# A minibinder against a Brassica ACT domain

The surface we are covering is a helix and the exposed edge of a neighbouring β-sheet, on an ACT domain-containing protein from Brassica.

Target: MSSSVEVSVPKRLPRIEIQETGPILHISLVTSLEHKFMFHEIIRILTEELGAGLTHAGYSIVDDAVFHIFDCKVEDCDFGATSRISENLKKLVNSVN

Starting binder: EEEEEEEEFFEIAEEVLEELLRALGLPVLVPYPSEDENLTKFVYSSPGSKRYLIVILDRTPNRPSVQIYLVN

Here is the predicted structure of the unmutated complex.
Amino acid sequence: MSSSVEVSVPKRLPRIEIQETGPILHISLVTSLEHKFMFHEIIRILTEELGAGLTHAGYSIVDDAVFHIFDCKVEDCDFGATSRISENLKKLVNSVN
Amino acid sequence: EEEEEEEEFFEIAEEVLEELLRALGLPVLVPYPSEDENLTKFVYSSPGSKRYLIVILDRTPNRPSVQIYLVN
């Protein structure tokens, strides 16, 4: 929480985090219910546009937020794959604000 | 009724599934019985293919979820 106030300027959704562990890219996305279309769009981008090796995708609701998880296996020979995926997904997240 | 939100929640999975099944060419659907009344499991495959798509729908009250696994 910001030091000046508990939540006077709350963090806006959607919020995306991307973690790389070896060849595995773990993507987490938290959205409000109004952005539910992002699950479909991210899967489309990962599989059809970027050719990422998607192995798992899921979503769940906790309270009023939707938590999304995506796992991709990145080939060793695909240099820059993590940066490319991260850039495209962050661009998508920013476009729905 | 309270089920209309839950139905819409799972409709997202249906849209994604249709797209994935079309792209991967997985016409054979096998529903799998589940011990848990809240879980529904489907496996999609194609003869001669190593690829499977596994879908698990969890209708547990207050914490519904959808999980999709792509197995090669």

The binder's first helix lies against target K36, F39, H40, I43 and Y59, while its fourth strand pairs with the target backbone from T55 to I61. Every structure and outcome here is a computer prediction, and nothing is measured. Each round mutates the best binder so far, the incumbent.

## The helix face and the paired strand

Round 1 is I12L/E19S/A23F/Y69F. On the helix, I12 touches target K36, F39 and Y59, E19 hydrogen-bonds to H40 near the like-charged E48, and A23 has no steady partner. Strand residue Y69 rests on target H56. The modelled interaction gets stronger, and this becomes the incumbent. L12, S19 and F69 keep those partners, while F23 reaches target T47 and E48. Added packing and less charge repulsion may both help.

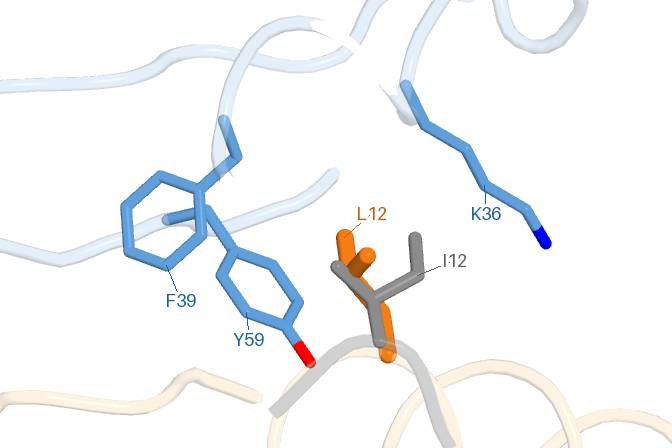
I12L beside target K36, F39 and Y59, with the old side chain gray, the new one orange and the target blue. Only one of the repeated predictions is pictured each time, with dashes for its possible hydrogen bonds; a bond that most other predictions lack is treated as absent in the text.

Round 2 brings F9M/S65H/Q67Y/L70Y. Helix residue F9 covers target Y59, S60 and I61; along the strand, S65 touches S60, Q67 bonds to H56, and L70 packs against L54 and T55. Predicted affinity decreases sharply. The pose shifts, M9 keeps only target I61, and Y70 pairs with A57 instead of T55, suggesting that the bulkier strand slips out of register.

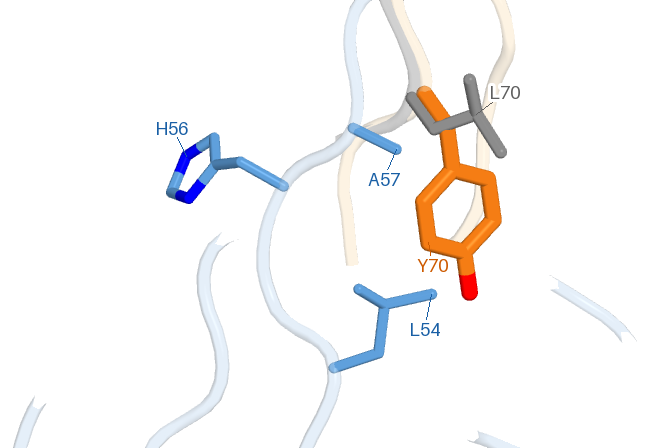
L70Y near target L54, H56 and A57, with the old binder laid onto the new pose.

In round 3, F10V/Q67N/V71I, F10 only grazes target Y59, Q67 bonds to H56, and V71 has no steady contact. The set is predicted to be strongly deleterious. N67 keeps the bond, and although binder F9 loses target S60 and A13 packs less on Y59, the contacts hardly explain so large a drop.

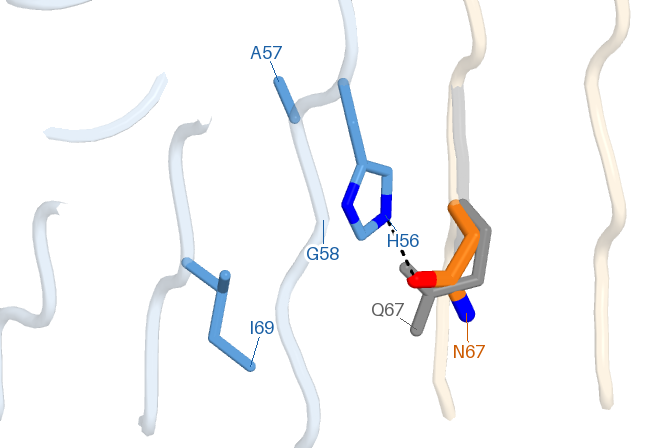
Q67N with target H56, A57 and G58.

Round 4, E8D/F9V/L12V, shortens helix side chains: E8, which forms a salt bridge with target K36, and F9 and L12, which flank Y59. The modelled interaction gets weaker. D8 scarcely reaches target K36, V9 loses S60, and V12 loses F39 and Y59, so reach probably matters here.

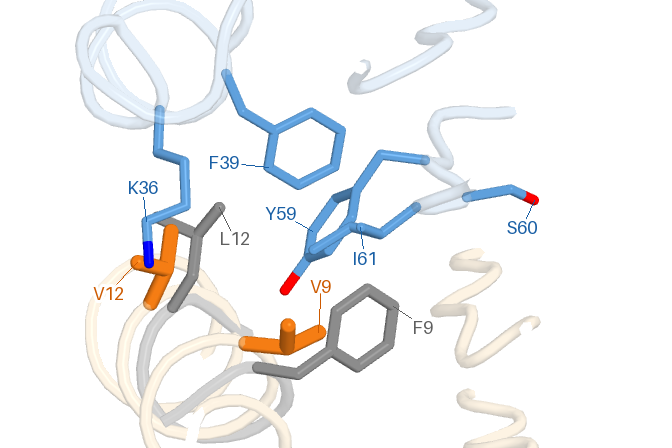
F9V and L12V against target K36, F39, Y59, S60 and I61.

Round 5 tries L29P/E37G/V66F/Q67N. Binder L29 and E37 make no steady target contact, V66 pairs with and packs on Y59, and Q67 bonds to H56. Predicted affinity decreases. F66 reaches target F39, but binder L12 and I68 lose it. Proline in the binder's first strand might also strain the fold.

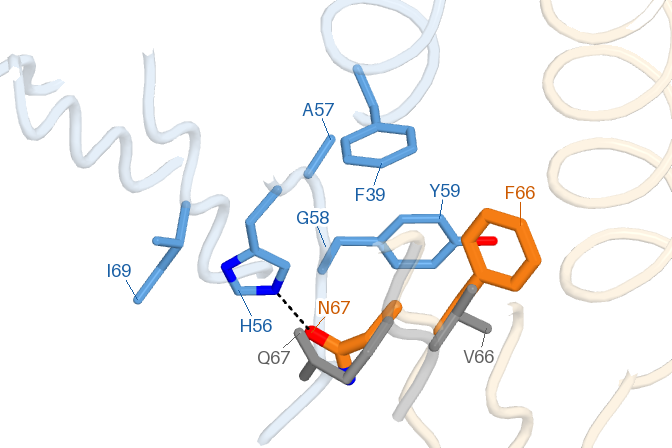
V66F and Q67N near target F39, H56 and Y59.

For round 6 we have F9K/Q67F/F69H, replacing F9 on target Y59, S60 and I61, and both partners of target H56. The modelled interaction gets much weaker. K9 leaves target Y59 and bonds to the D63 backbone, while F67 cannot hydrogen-bond to H56. Lysine likely makes a poor cover for the tyrosine ring.

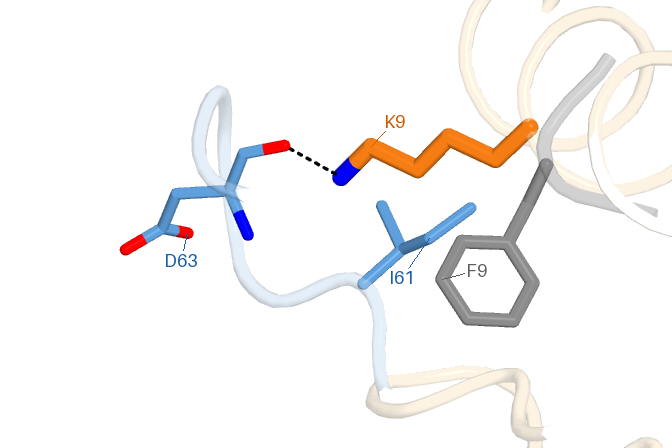
F9K with target I61 and D63, the old binder laid onto the new pose.

Round 7 is L20M/I68R/F69W, where L20 touches target I43, I68 packs on F39 and pairs with A57, and F69 lies on H56. Predicted affinity falls steeply, and no reliable pose emerges. Arginine's charge beside the greasy target F39 is one possible cause.

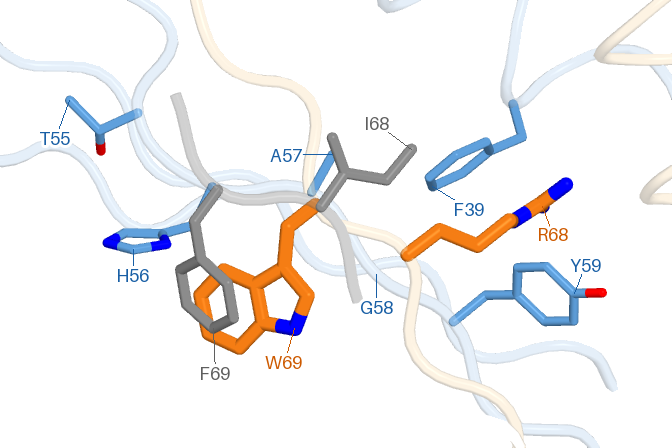
I68R and F69W near target F39, H56 and A57.

Round 8, E8S/F9N/S65V/V66Y, changes the salt bridge to target K36 and residues touching Y59 and S60. These mutations are predicted to be highly deleterious. The binder cannot be placed with confidence, perhaps because small polar residues replace both a charge pair and an aromatic contact.

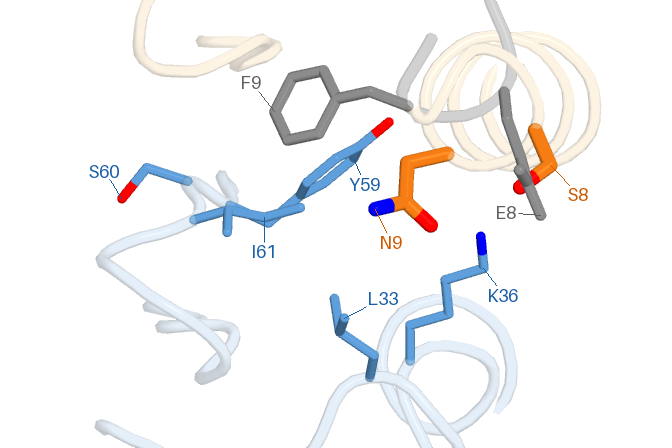
F9N and E8S near target K36, Y59 and I61, with the variant laid onto the earlier pose.

With E8Q/S65D/I68Q/L70F, round 9 alters the partners of target K36, S60, F39 and L54, respectively. The modelled interaction weakens greatly. Q8 forms no salt bridge, and in a shifted pose Q68 and F70 both meet target H56, while binder Q67 takes over pairing with Y59. Again the strand seems to have slipped.

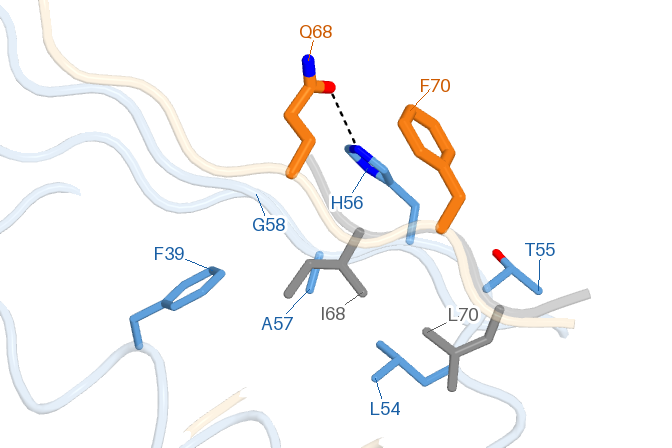
I68Q and L70F along target F39 and L54 to G58.

## The patch around target Y59

Round 10 is F9Y/F23V/V66R. F9 and V66 both pack on target Y59, and F23 on T47 and E48. We see a large decrease in predicted affinity. Y9 now hydrogen-bonds to target H68, binder L12 loses F39 and Y59, and V23 has no steady contact. The new hydroxyl may favor a different seating of the helix.

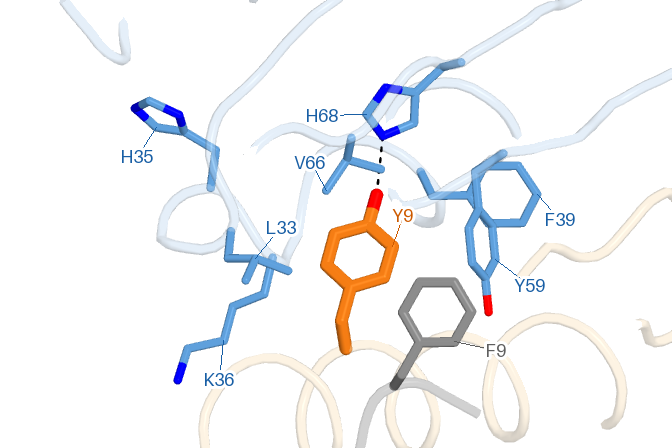
F9Y among target K36, F39, Y59 and H68, with the old binder laid onto the new pose.

Round 11, F9L/F23I/V66F, revisits those positions and their contacts with target Y59, T47 and E48. The combination is predicted to be deleterious. L9 holds target Y59 and F66 adds F39, but I23 loses T47. The shorter, branched residue at 23 may be costly.

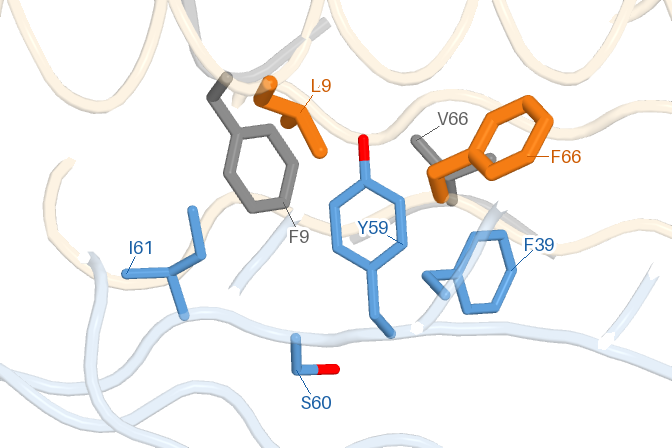
V66F and F9L around target F39, Y59, S60 and I61.

In round 12, F23K/S65V/Q67A/L70V, the original residues touch target T47 and E48, S60, H56, and L54 and T55, in that order. The modelled interaction becomes far weaker, with no trustworthy pose. Alanine cannot supply the side-chain bond to target H56, though any of these mutations could contribute.

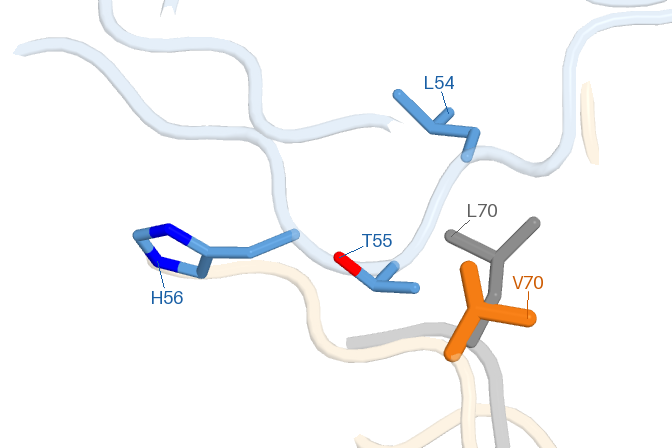
L70V beside target L54, T55 and H56.

Round 13 makes F9L/A13I/E15Q/P64I. F9 and A13 hold target Y59, E15 brushes H40, and loop residue P64 brushes S60 and I61. Predicted affinity goes down. Q15 bonds to target H40 and I64 to the I61 backbone, but positions 9 and 13 lose their backbone bonds to Y59. Isoleucine may crowd a spot that alanine fits.

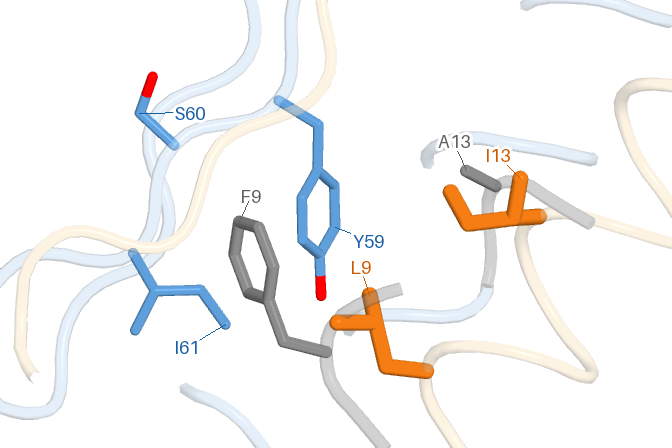
F9L and A13I near target Y59, S60 and I61.

Round 14 is E8L/L12F/L20I, at helix positions contacting target K36, the K36–F39–Y59 cluster, and I43. The modelled interaction gets much weaker. I20 keeps target I43, but L8 loses K36 and F12 loses F39. The missing salt bridge and an oversized ring are both plausible reasons.

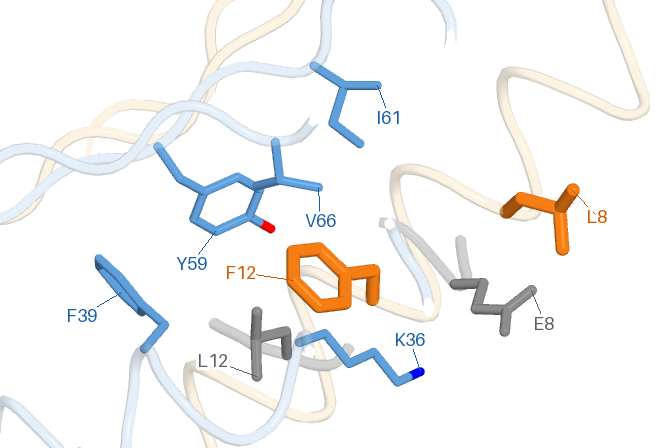
L12F and E8L with target K36, F39 and Y59.

## The strand edge and the helix beside it

Round 15 introduces A13K/F23M/Q67E/F69Q. A13 sits against target Y59, F23 against T47 and E48, and Q67 and F69 against H56. A strongly deleterious effect is predicted. E67 still bonds to target H56, but Q69 hardly reaches it, M23 keeps only T47, and K13 meets H40 instead of Y59. Lysine probably disturbs the helix's close approach.

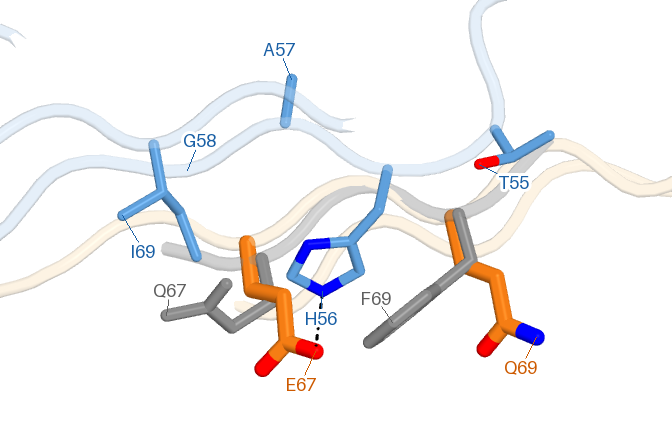
Q67E and F69Q near target T55, H56 and A57.

Round 16, L12F/P64E/L70K, changes L12 on target K36, F39 and Y59, P64 at the fringe of I61, and L70 on L54 and T55. Predicted affinity drops heavily, and the pose is uncertain. Crowding at 12 or a charge beside target L54 could be responsible.

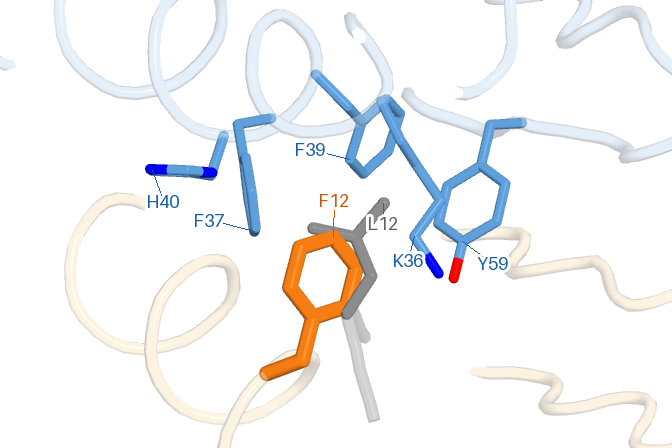
L12F among target K36, F39, H40 and Y59.

For round 17, A13S/I68E/F69L, the residues replaced pack on target Y59, F39 and H56, respectively. The modelled interaction is far weaker, without a dependable placement. Like arginine and glutamine before it, glutamate at 68 may be too polar for this spot.

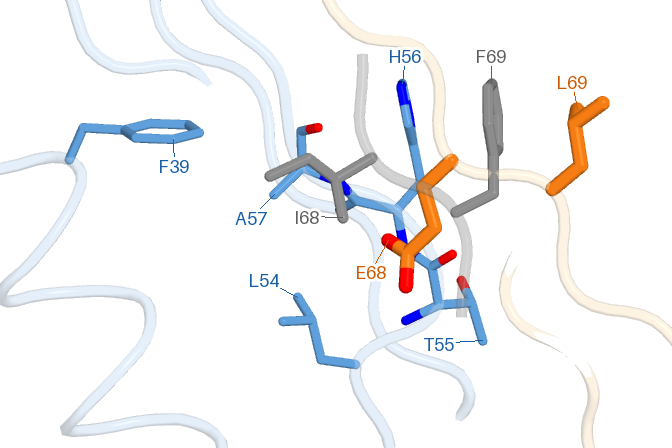
I68E and F69L near target F39, H56 and A57, with the variant laid onto the earlier pose.

Round 18 combines F9L/F10V/V66F. F9 and V66 pack on target Y59, which F10 only skims. The set is predicted to be beneficial and becomes the incumbent. L9 holds target Y59 and I61, F66 spans F39 and Y59, and V10 has no steady contact, while binder L12 gives up F39 and L20 loosens from I43. Round 11 shares F9L/V66F, so the difference lies in keeping F23, adding V10, or both.

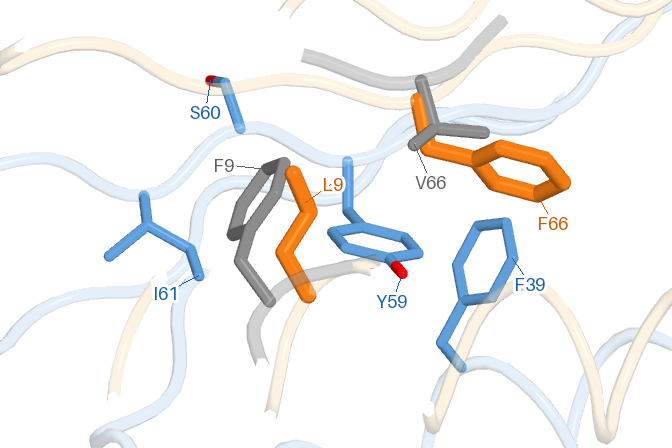
F9L and V66F against target F39, Y59, S60 and I61.

Round 19 applies E8A/L9A/L20E. E8 bridges to target K36, L9 packs on Y59 and I61, and L20 lightly touches I43 and T47. Predicted affinity decreases. E20 gains a bond to target H40 and packs on F39 and I43, but A8 loses K36 and A9 loses Y59, which apparently outweighs the gain.

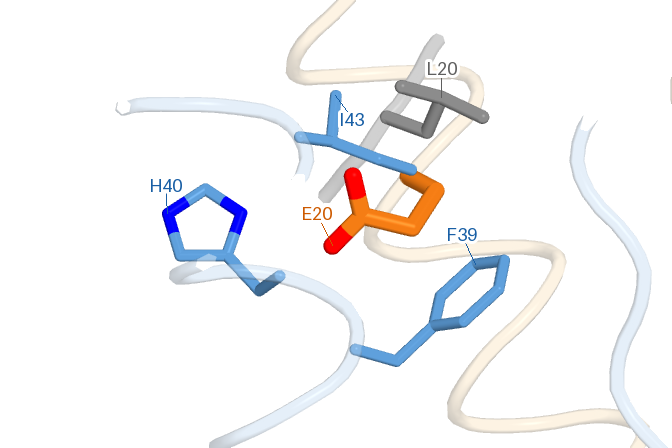
L20E with target F39, H40 and I43, the old binder laid onto the new pose.

## What this surface asks for

The best design comes from round 18 and carries F9L/F10V/I12L/E19S/A23F/V66F/Y69F. Its modelled interaction is far stronger than the starting binder's, and its interface is confidently predicted.

Final binder: EEEEEEEELVELAEEVLESLLRFLGLPVLVPYPSEDENLTKFVYSSPGSKRYLIVILDRTPNRPSFQIFLVN

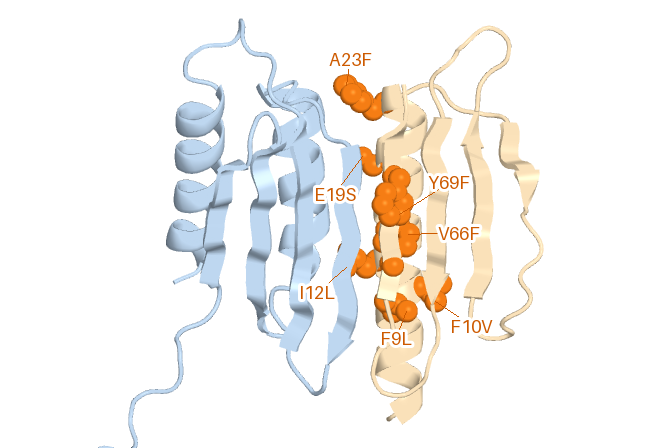
The final complex, with the target pale blue, the binder pale orange and mutated side chains as orange spheres.

Because mutations always come in groups, these preferences are inferences. On the binder's helix, the predictions favor glutamate at 8 for target K36, and leucines at 9 and 12 with a small alanine at 13 around Y59. Further along, they favor V16 on target F39 and H40, a neutral serine at 19 for H40, and phenylalanine at 23 over T47 and E48.

On the binder's strand, they favor backbone pairing from positions 64, 66, 68 and 70 to target I61, Y59, A57 and T55. Phenylalanine at 66 covers target F39 and Y59, Q67 and F69 share H56, and 68 and 70 stay aliphatic.

The predictions argue against polar or charged residues at binder 9 and 68, bulk at 12 and 13, giving up E8 or F23, and strand mutations that shift the register.